Fitting a minibinder to a bacterial regulator

The surface this 93-residue minibinder covers has two parts: an exposed strand edge, and a neighboring group of helices dotted with charged side chains. It belongs to a putative transcriptional regulator from Pseudomonadota.

Target sequence: MAEYRYTECGLDNVLIVGVSFISDDAGEECIDIPNVHDLHRAIAEGITKKRSSMTGRELRFLRTEMGMTQAELARLVHREPLAISRWERGEVEAIDSNAEALIRLHAIQALEIDNPRIADLSAWCTPAAETPQIIIDGSQEGQYHVAA

Starting binder: MKRAEELIKKLSEEDQKVARELLEKILEVIKNSKDYELTFHYVFYLIYSGEAEMDENGTVRIRLSKPPNSDEVIKVFDEISDEIIEMIKEAHR

Modelled complex:
């Protein structure tokens, strides 16, 4: 089985395992990804349960997957839209931990992800030296899961 | 999209060409939209990958020789993401 770093979602820390490489009619190497919706749901689950504070890119991913504007997300966390924009661009050292926890919870509900314990989710919203990789098992065609 | 043009003008000449072509493609995809979820994923896939082939079942083909869009181009579309999201929603009302 092959591994692919899936930067096409806008993140640099997502790895899909179990993908198949193919060649097109011109001999160019390609990867087909069926059911991209389920793949992005699995990525969102990885972000909401990640054991370090989310990055600005991860925030943007969650927000857009939820179909929310920056203004809508700002209202959820009682901030100005500019604050969301700054968080997403990495213009601050860290996203506010309480806002992050609320955003993770909202994403879990909106994207129908399994609820963690609140205490665990709160503990996960803390800085780490580097962000963990999100590893997605794609070995079953069209079905994606966060790898254990 | 007056704000998009203002941001694009600040890019290098090469990136301006890329950004204008990307904007035209995004607007075409939204105009021809038949399915909100597919359109949403396709538009944001175009922003990050620079080339996207997505079928009506949500299968995406990634060409390994194609470079991603530059960070400077991506920033423009991140800055106008609210307008893009609203246009997709409006196309499906």
């Amino acid at each position: 089985m092959a591994e692919y770093r899936y930067t096409e979602c806008g993140l640099d820390n997502v790895l899909i395992v179990g993908v198949s490489f193919i060649s097109d009619d011109a001999g160019e190497e390609c990867i087909d990804i069926p059911n991209v919706h389920d793949l992005h749901r699995a990525i969102a689950e990885g972000i909401t349960k990640k054991r370090s504070s989310m990055t600005g890119r991860e925030l943007r991913f969650l927000r857009t997957e939820m179909g929310m504007t920056q203004a809508e997300l700002a209202r959820l966390v009682h901030r100005e839209p500019l604050a969301i924009s700054r968080w997403e661009r990495g213009e601050v050292e860290a996203i506010d931990s309480n806002a992050e926890a609320l955003i993770r919870l909202h994403a879990i509900q909106a994207l129908e992800i399994d609820n963690p314990r609140i205490a665990d989710l709160s503990a996960w919203c803390t800085p780490a030296a580097e962000t963990p990789q999100i590893i997605i098992d794609g070995s079953q065609e069209g079905q994606y899961h966060v790898a254990a | 999209m007056k704000r998009a043009e203002e941001l694009i003008k600040k890019l290098s000449e090469e990136d301006q060409k890329v950004a204008r072509e990307l904007l035209e493609k995004i607007l075409e995809v939204i105009k021809n939209s038949k399915d909100y979820e597919l359109t949403f994923h396709y538009v944001f896939y175009l922003i990050y990958s620079g080339e996207a082939e997505m079928d009506e079942n949500g299968t995406v083909r990634i060409r390994l020789s194609k470079p991603p869009n530059s960070d400077e181009v991506i920033k423009v579309f991140d800055e106008i993401s609210d307008e893009i999201i609203e246009m997709i929603k409006e196309a499906h009302r």

The binder's second strand pairs with the target around Ile31 and Ile33, while its third and fourth helices lie against the helical patch. All structures and binding effects here are computed, not measured. Each variant mutates the incumbent, the best binder so far, and is compared with it. Mutated residues are always the binder's, and their contact partners the target's.

V60H+I62Y changes two second-strand residues: Val60 touches target Val36, and Ile62 nestles against Tyr4, Tyr6, Glu8 and Ile33. The pair is predicted to impair binding. Both keep their backbone hydrogen bonds, but binder Gly58 loses one to target Asn35, so the bulkier rings may disturb the strand pairing.

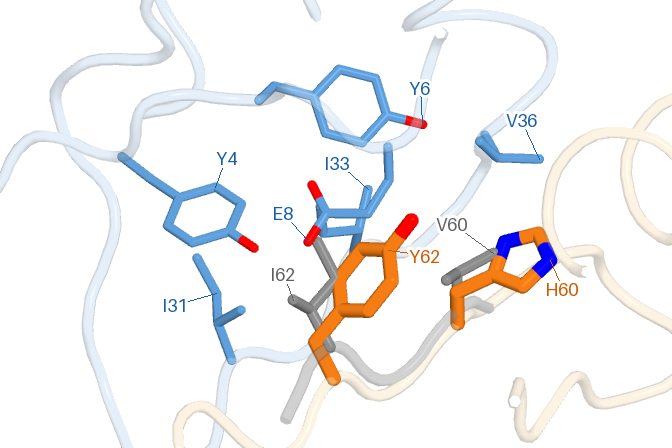
I62Y and V60H near target Tyr6, Ile33 and Val36, with old side chains gray, new ones orange and target residues blue. Throughout, dashed lines are the polar contacts of just the one model drawn; the text goes by what most predictions agree on, which may be fewer bonds.

In Y36R+D82L, third-helix Tyr36 only grazes target Gly67, whereas fourth-helix Asp82 forms a salt bridge with target Arg63 and a hydrogen bond to the Gln70 backbone. This variant is predicted to be harmful. Arg36 finds no steady partner, and Leu82 merely rests on Gln70. Losing aspartate's polar bonds is the likelier cause.

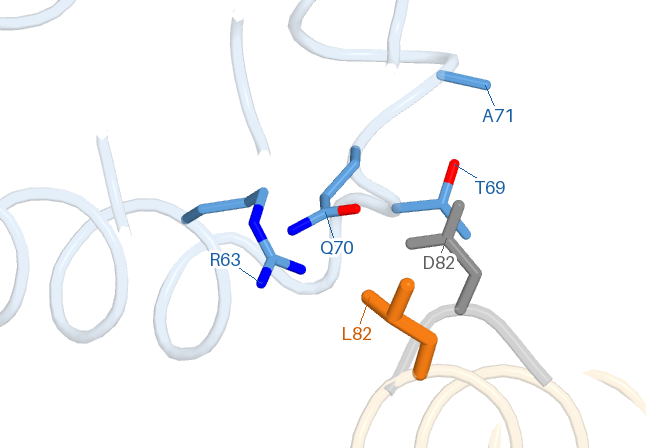
D82L beside target Arg63, Thr69 and Gln70.

R61H+R63F+D78Q+D82Y replaces two strand arginines and two fourth-helix aspartates, paired respectively with target Asp32, Asp24, Arg60 and Arg63. Binding is predicted to suffer badly. His61 and Gln78 hydrogen-bond to the old partners, but all four salt bridges disappear, suggesting that complementary charge matters.

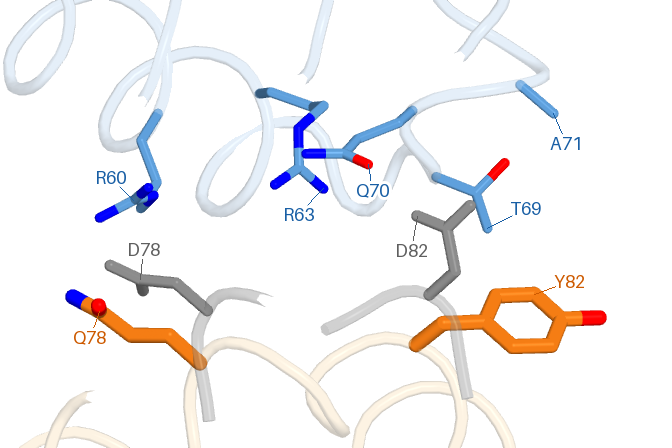
D82Y and D78Q near target Arg60, Arg63 and Thr69.

F40K+D78E alters third-helix Phe40, which lies on target Thr64 and Glu65, and Asp78, the partner of target Arg60. It is predicted to improve binding greatly and becomes the incumbent. Lys40 hydrogen-bonds to the Glu65 backbone, while Glu78 keeps the salt bridge. An amine plausibly suits this acidic helix end better than a phenyl ring, though neither mutation is tested alone.

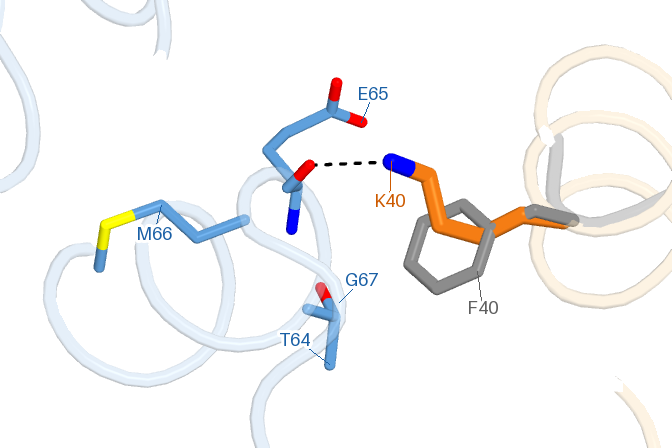
F40K beside target Thr64 and Glu65.

S49R+L64M+S81A+I85A spans the interface. In the loops, Ser49 touches target Glu8, and Leu64 touches Tyr4, Phe21, Glu29 and Ile31. On the fourth helix, Ser81 hydrogen-bonds to target Arg63, and Ile85 covers Thr64, Met68 and Thr69. The set is predicted to impair binding. Arg49 gains a salt bridge to Glu8 and Met64 keeps most contacts, but both alanines lose touch with the target, which probably outweighs the gain.

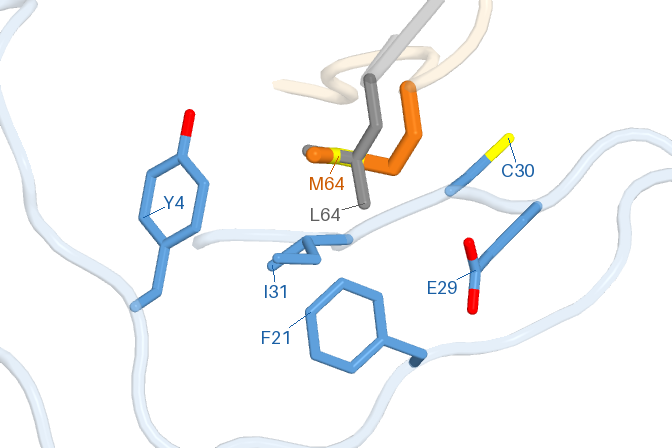
L64M among target Tyr4, Phe21 and Ile31.

R61I+L64Q+S65Y changes Arg61, paired with target Asp32, along with Leu64 and its loop neighbor Ser65, which hydrogen-bonds to target Glu28. The mutations are predicted to be harmless, but the incumbent stays. Ile61 lies across Ile22, Cys30 and Asp32, and Tyr65 bonds to Asp24, perhaps offsetting the lost salt bridge and the lost backbone bond from position 64 to Glu29.

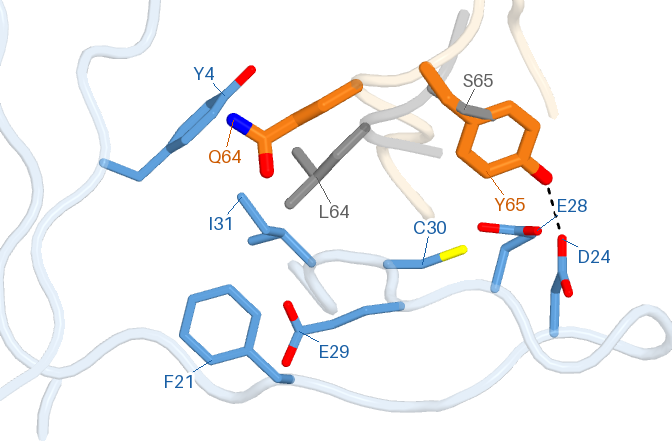
L64Q and S65Y near target Tyr4, Asp24 and Glu28.

K40S+L64Y+D82L replaces Lys40 at target Glu65, Leu64 at Tyr4 and Phe21, and Asp82 at Arg63. The prediction is a large loss of binding. Tyr64 stays well packed, but Ser40 makes no lasting contact, and target Arg63 loses its bonds to binder positions 81 and 82. Those polar losses seem the likeliest cause.

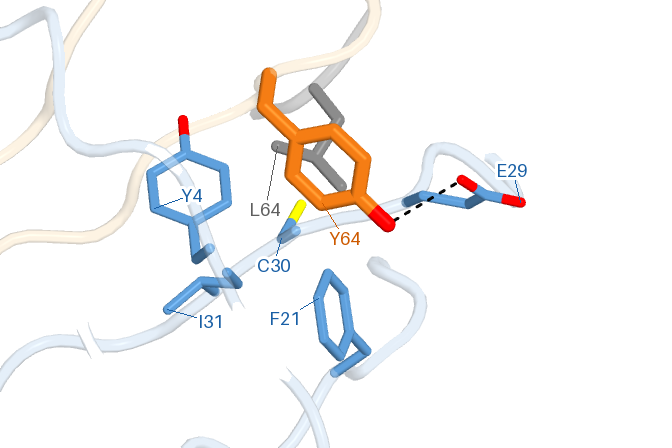
L64Y among target Tyr4, Phe21 and Glu29.

In Y45M+M54F+V60N+S65Y, third-helix Tyr45 touches target Tyr6 and Glu8, first-strand Met54 has no steady partner, Val60 meets Val36, and Ser65 bonds to Glu28. The combination is predicted to be helpful, and all four mutations carry forward. Met45 touches Tyr6 and His40, Phe54 reaches Val36 as Asn60 releases it, and Tyr65 bonds to Asp24. The rearranged packing may help, but no single mutation can take the credit.

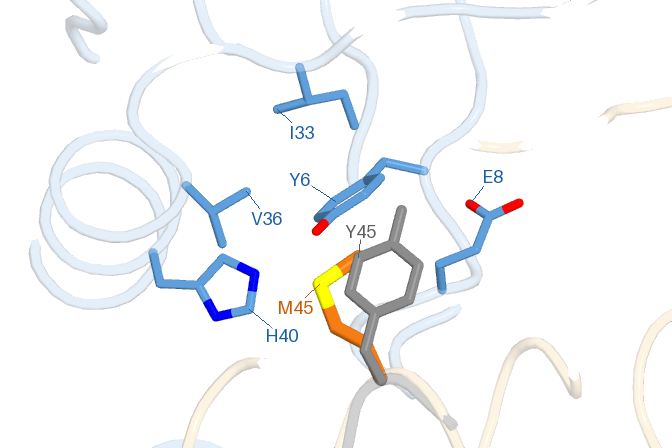
Y45M near target Tyr6, Glu8 and His40.

G58V+E86S changes second-strand Gly58, whose backbone bonds to target Asn35 and Val36, and fourth-helix Glu86, which touches Thr69 near the like-charged Glu72. It is predicted to impair binding severely. Val58 loses contact and Ser86 only brushes Thr69. Binder Asn60 now bonds to Val36, suggesting that a branched residue cannot fit in glycine's place and the strand shifts.

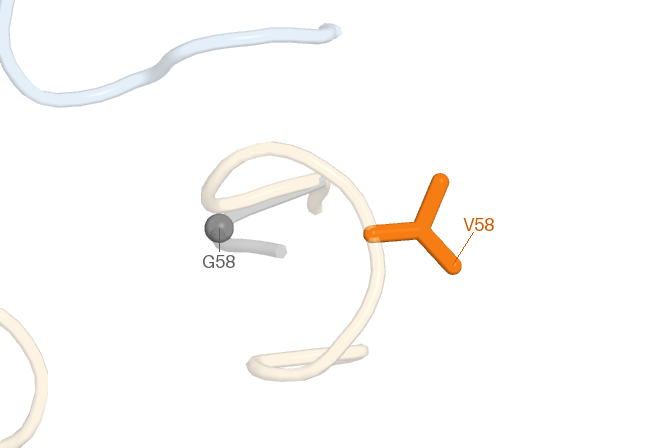
G58V with the old binder laid onto the new pose and no target residue close enough to draw.

K40Q+I62H+S81A alters Lys40 at target Glu65, Ile62 against Tyr6, Glu8 and Ile33, and Ser81 at Arg63. Predicted binding falls sharply. Gln40 still bonds to the target backbone, but His62 trades Tyr6 and Ile33 for Ile31 and a hydrogen bond to Glu8, and Ala81 releases Arg63. A polar ring may be a poor match for the largely hydrophobic site around position 62.

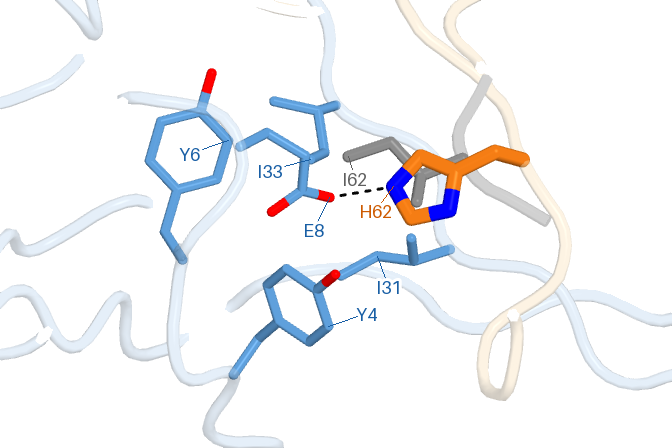
I62H among target Tyr6, Glu8, Ile31 and Ile33.

S49D+I85Q replaces Ser49, beside target Glu8, and Ile85, which covers Thr64, Gly67, Met68 and Thr69. The pair is predicted to be harmful. Asp49 puts a negative charge next to Glu8, and Gln85 retains only Gly67, so repulsion and lost packing could both contribute.

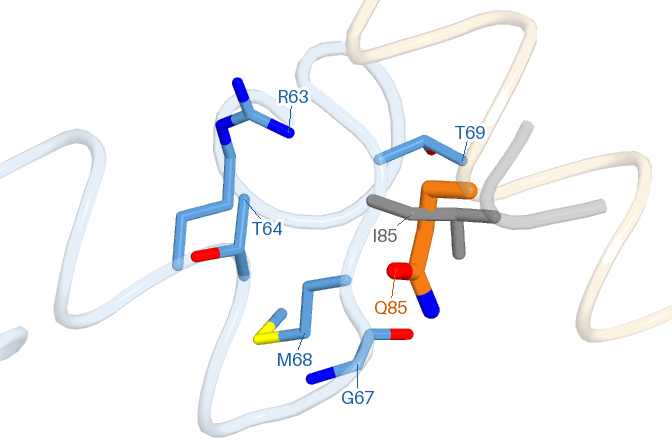
I85Q near target Thr64, Gly67, Met68 and Thr69.

F44A+Y65H+E78L+D82G changes third-helix Phe44 on target Thr64, Tyr65 at Asp24 and Glu28, and the acids paired with target Arg60 and Arg63. Together they are predicted to impair binding greatly. Leu78 still touches Arg60, but the other three make only glancing contact. Losing both salt bridges probably accounts for much of the damage.

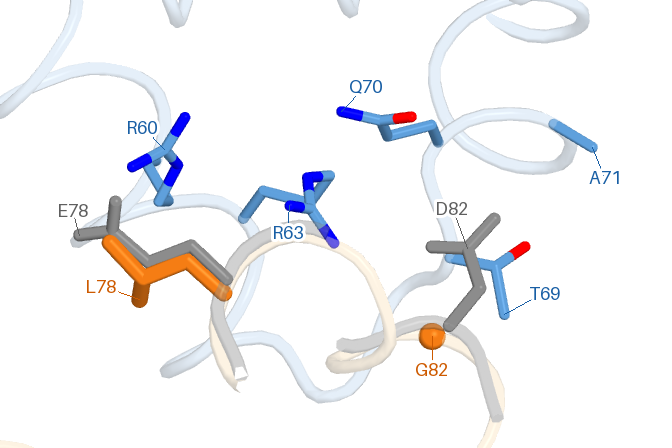
D82G and E78L near target Arg60, Arg63 and Gln70.

In I62W+S81G+E86M, the outgoing Ile62 touches target Tyr6, Glu8 and Ile33, Ser81 bonds to Arg63, and Glu86 rests on Thr69. Binding is predicted to weaken. Met86 keeps its contact, Gly81 has none, and Trp62 moves its backbone bond from Ile31 to Ile33, as though the large ring forces the strand out of register.

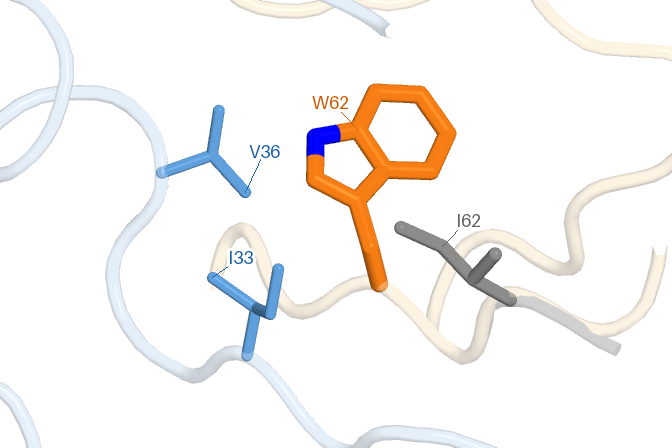
I62W near target Ile33 and Val36, with the old binder laid onto the new pose.

F44R+M45I changes third-helix neighbors: Phe44 on target Thr64, and Met45 on Tyr6 and His40. The predicted effect is neutral, and neither is kept. Arg44 gains hydrogen bonds to Phe61 and Thr64 and a salt bridge to Glu65, while Ile45 retains His40. Losses elsewhere, including binder Phe54's contact with Val36, may cancel the gains.

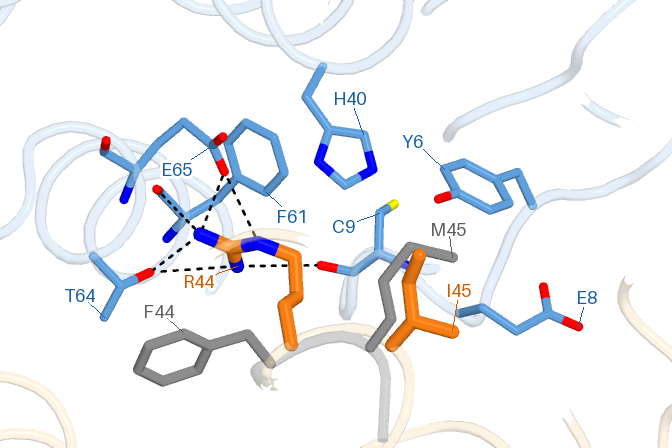
F44R and M45I near target His40, Phe61, Thr64 and Glu65.

H41L+N60I+Y65R replaces third-helix His41, hydrogen-bonded to target His37 and Glu65, Asn60, paired with the Ile33 backbone, and Tyr65 at Asp24 and Glu28. It is predicted to leave binding about the same, so the incumbent stands. Leu41 loses the hydrogen bonds, but Ile60 adds packing against Ile33 and Val36 and Arg65 pairs with Glu28, possibly an even trade.

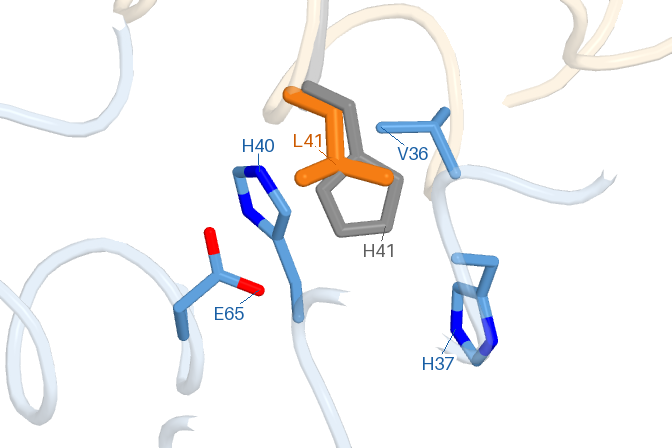
H41L among target Val36, His37, His40 and Glu65.

In Y48M+R61Q+I62M+E79Q, third-helix Tyr48 covers target Glu8, Cys9 and Gly10, Arg61 pairs with Asp32, Ile62 sits against Tyr6, Glu8 and Ile33, and fourth-helix Glu79 skims Arg89. The variant is predicted to be very harmful. Met48 loses Cys9, Gln79 has no partner, and Gln61 and Met62 hardly reach the target, which suggests a loosened strand pairing.

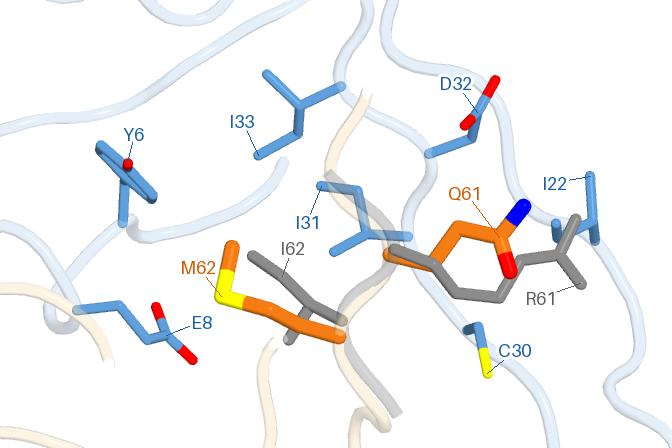
I62M and R61Q near target Ile31, Asp32 and Ile33.

K40R+H41Y+T59Y+R61N alters Lys40 and His41, both bonded to target Glu65, plus strand residues Thr59, lying along Asp32 to Pro34, and Arg61, paired with Asp32. A steep drop in binding is predicted. Arg40 and Tyr41 still bond to Glu65, but Tyr59 loses contact and Asn61 moves to Pro34 and Asn35, pointing to a slipped strand.

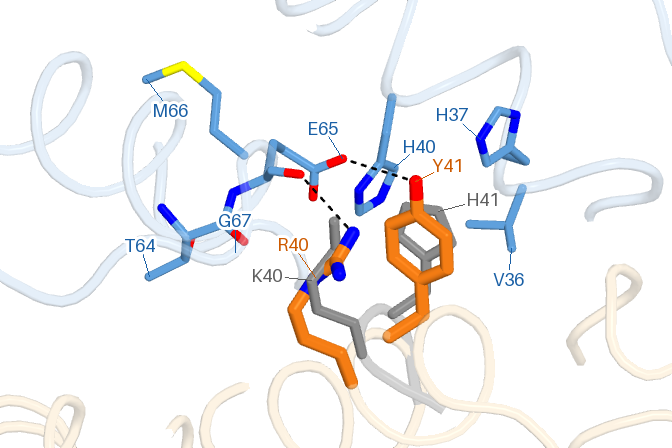
H41Y and K40R near target His37, His40 and Glu65.

M45I+N60V+Y65S changes Met45, on target Tyr6 and His40, and returns Asn60, at Ile33, and Tyr65, at Asp24 and Glu28, to their starting identities. It is predicted to improve binding and becomes the incumbent. Ile45 keeps His40, Val60 takes over Val36 from binder Phe54, and Ser65 bonds to Glu28. Valine's preference for strands may help, though the contacts alone do not explain the gain.

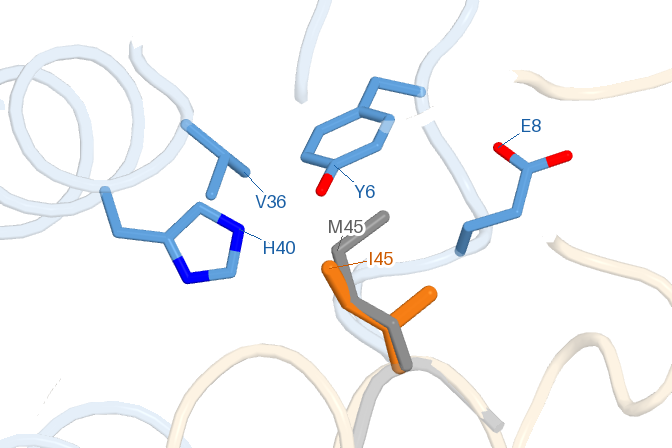
M45I near target Tyr6, Val36 and His40.

That variant is the best overall. It differs from the start by F40K+Y45I+M54F+D78E, has a confidently modelled interface, and is predicted to bind far better.

Final binder: MKRAEELIKKLSEEDQKVARELLEKILEVIKNSKDYELTKHYVFILIYSGEAEFDENGTVRIRLSKPPNSDEVIKVFEEISDEIIEMIKEAHR

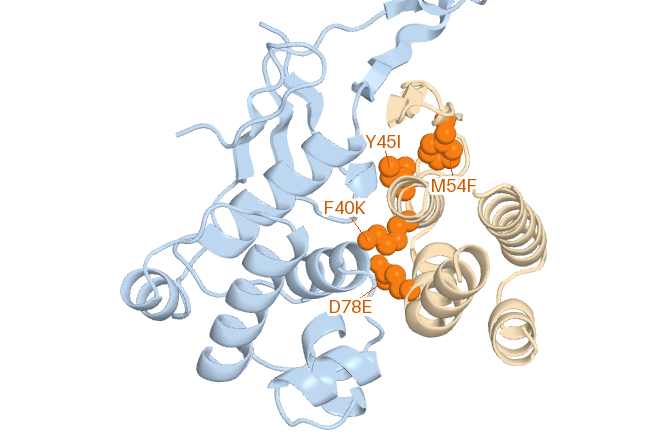
The final complex, with the target pale blue, the binder pale orange and side chains that differ from the start as orange spheres.

The predictions favor a binder strand held in register, with glycine at 58, threonine at 59 and compact, branched hydrophobics at 60 and 62. On the fourth helix they favor acids at 78 and 82 facing target Arg60 and Arg63, a hydrogen-bonding serine at 81 and isoleucine at 85. On the third helix, the preferred combination has lysine at 40 reaching the target Glu65 backbone, an aliphatic residue at 45 and tyrosine at 48.

Binder positions 41, 44, 61, 64 and 65 tolerate some substitutions. Because mutations always come in groups, each preference is an inference, but the predictions argue against bulk at 58 or 59, rings at 62, an acid at 49 beside target Glu8, and any loss of the binder's Asp82.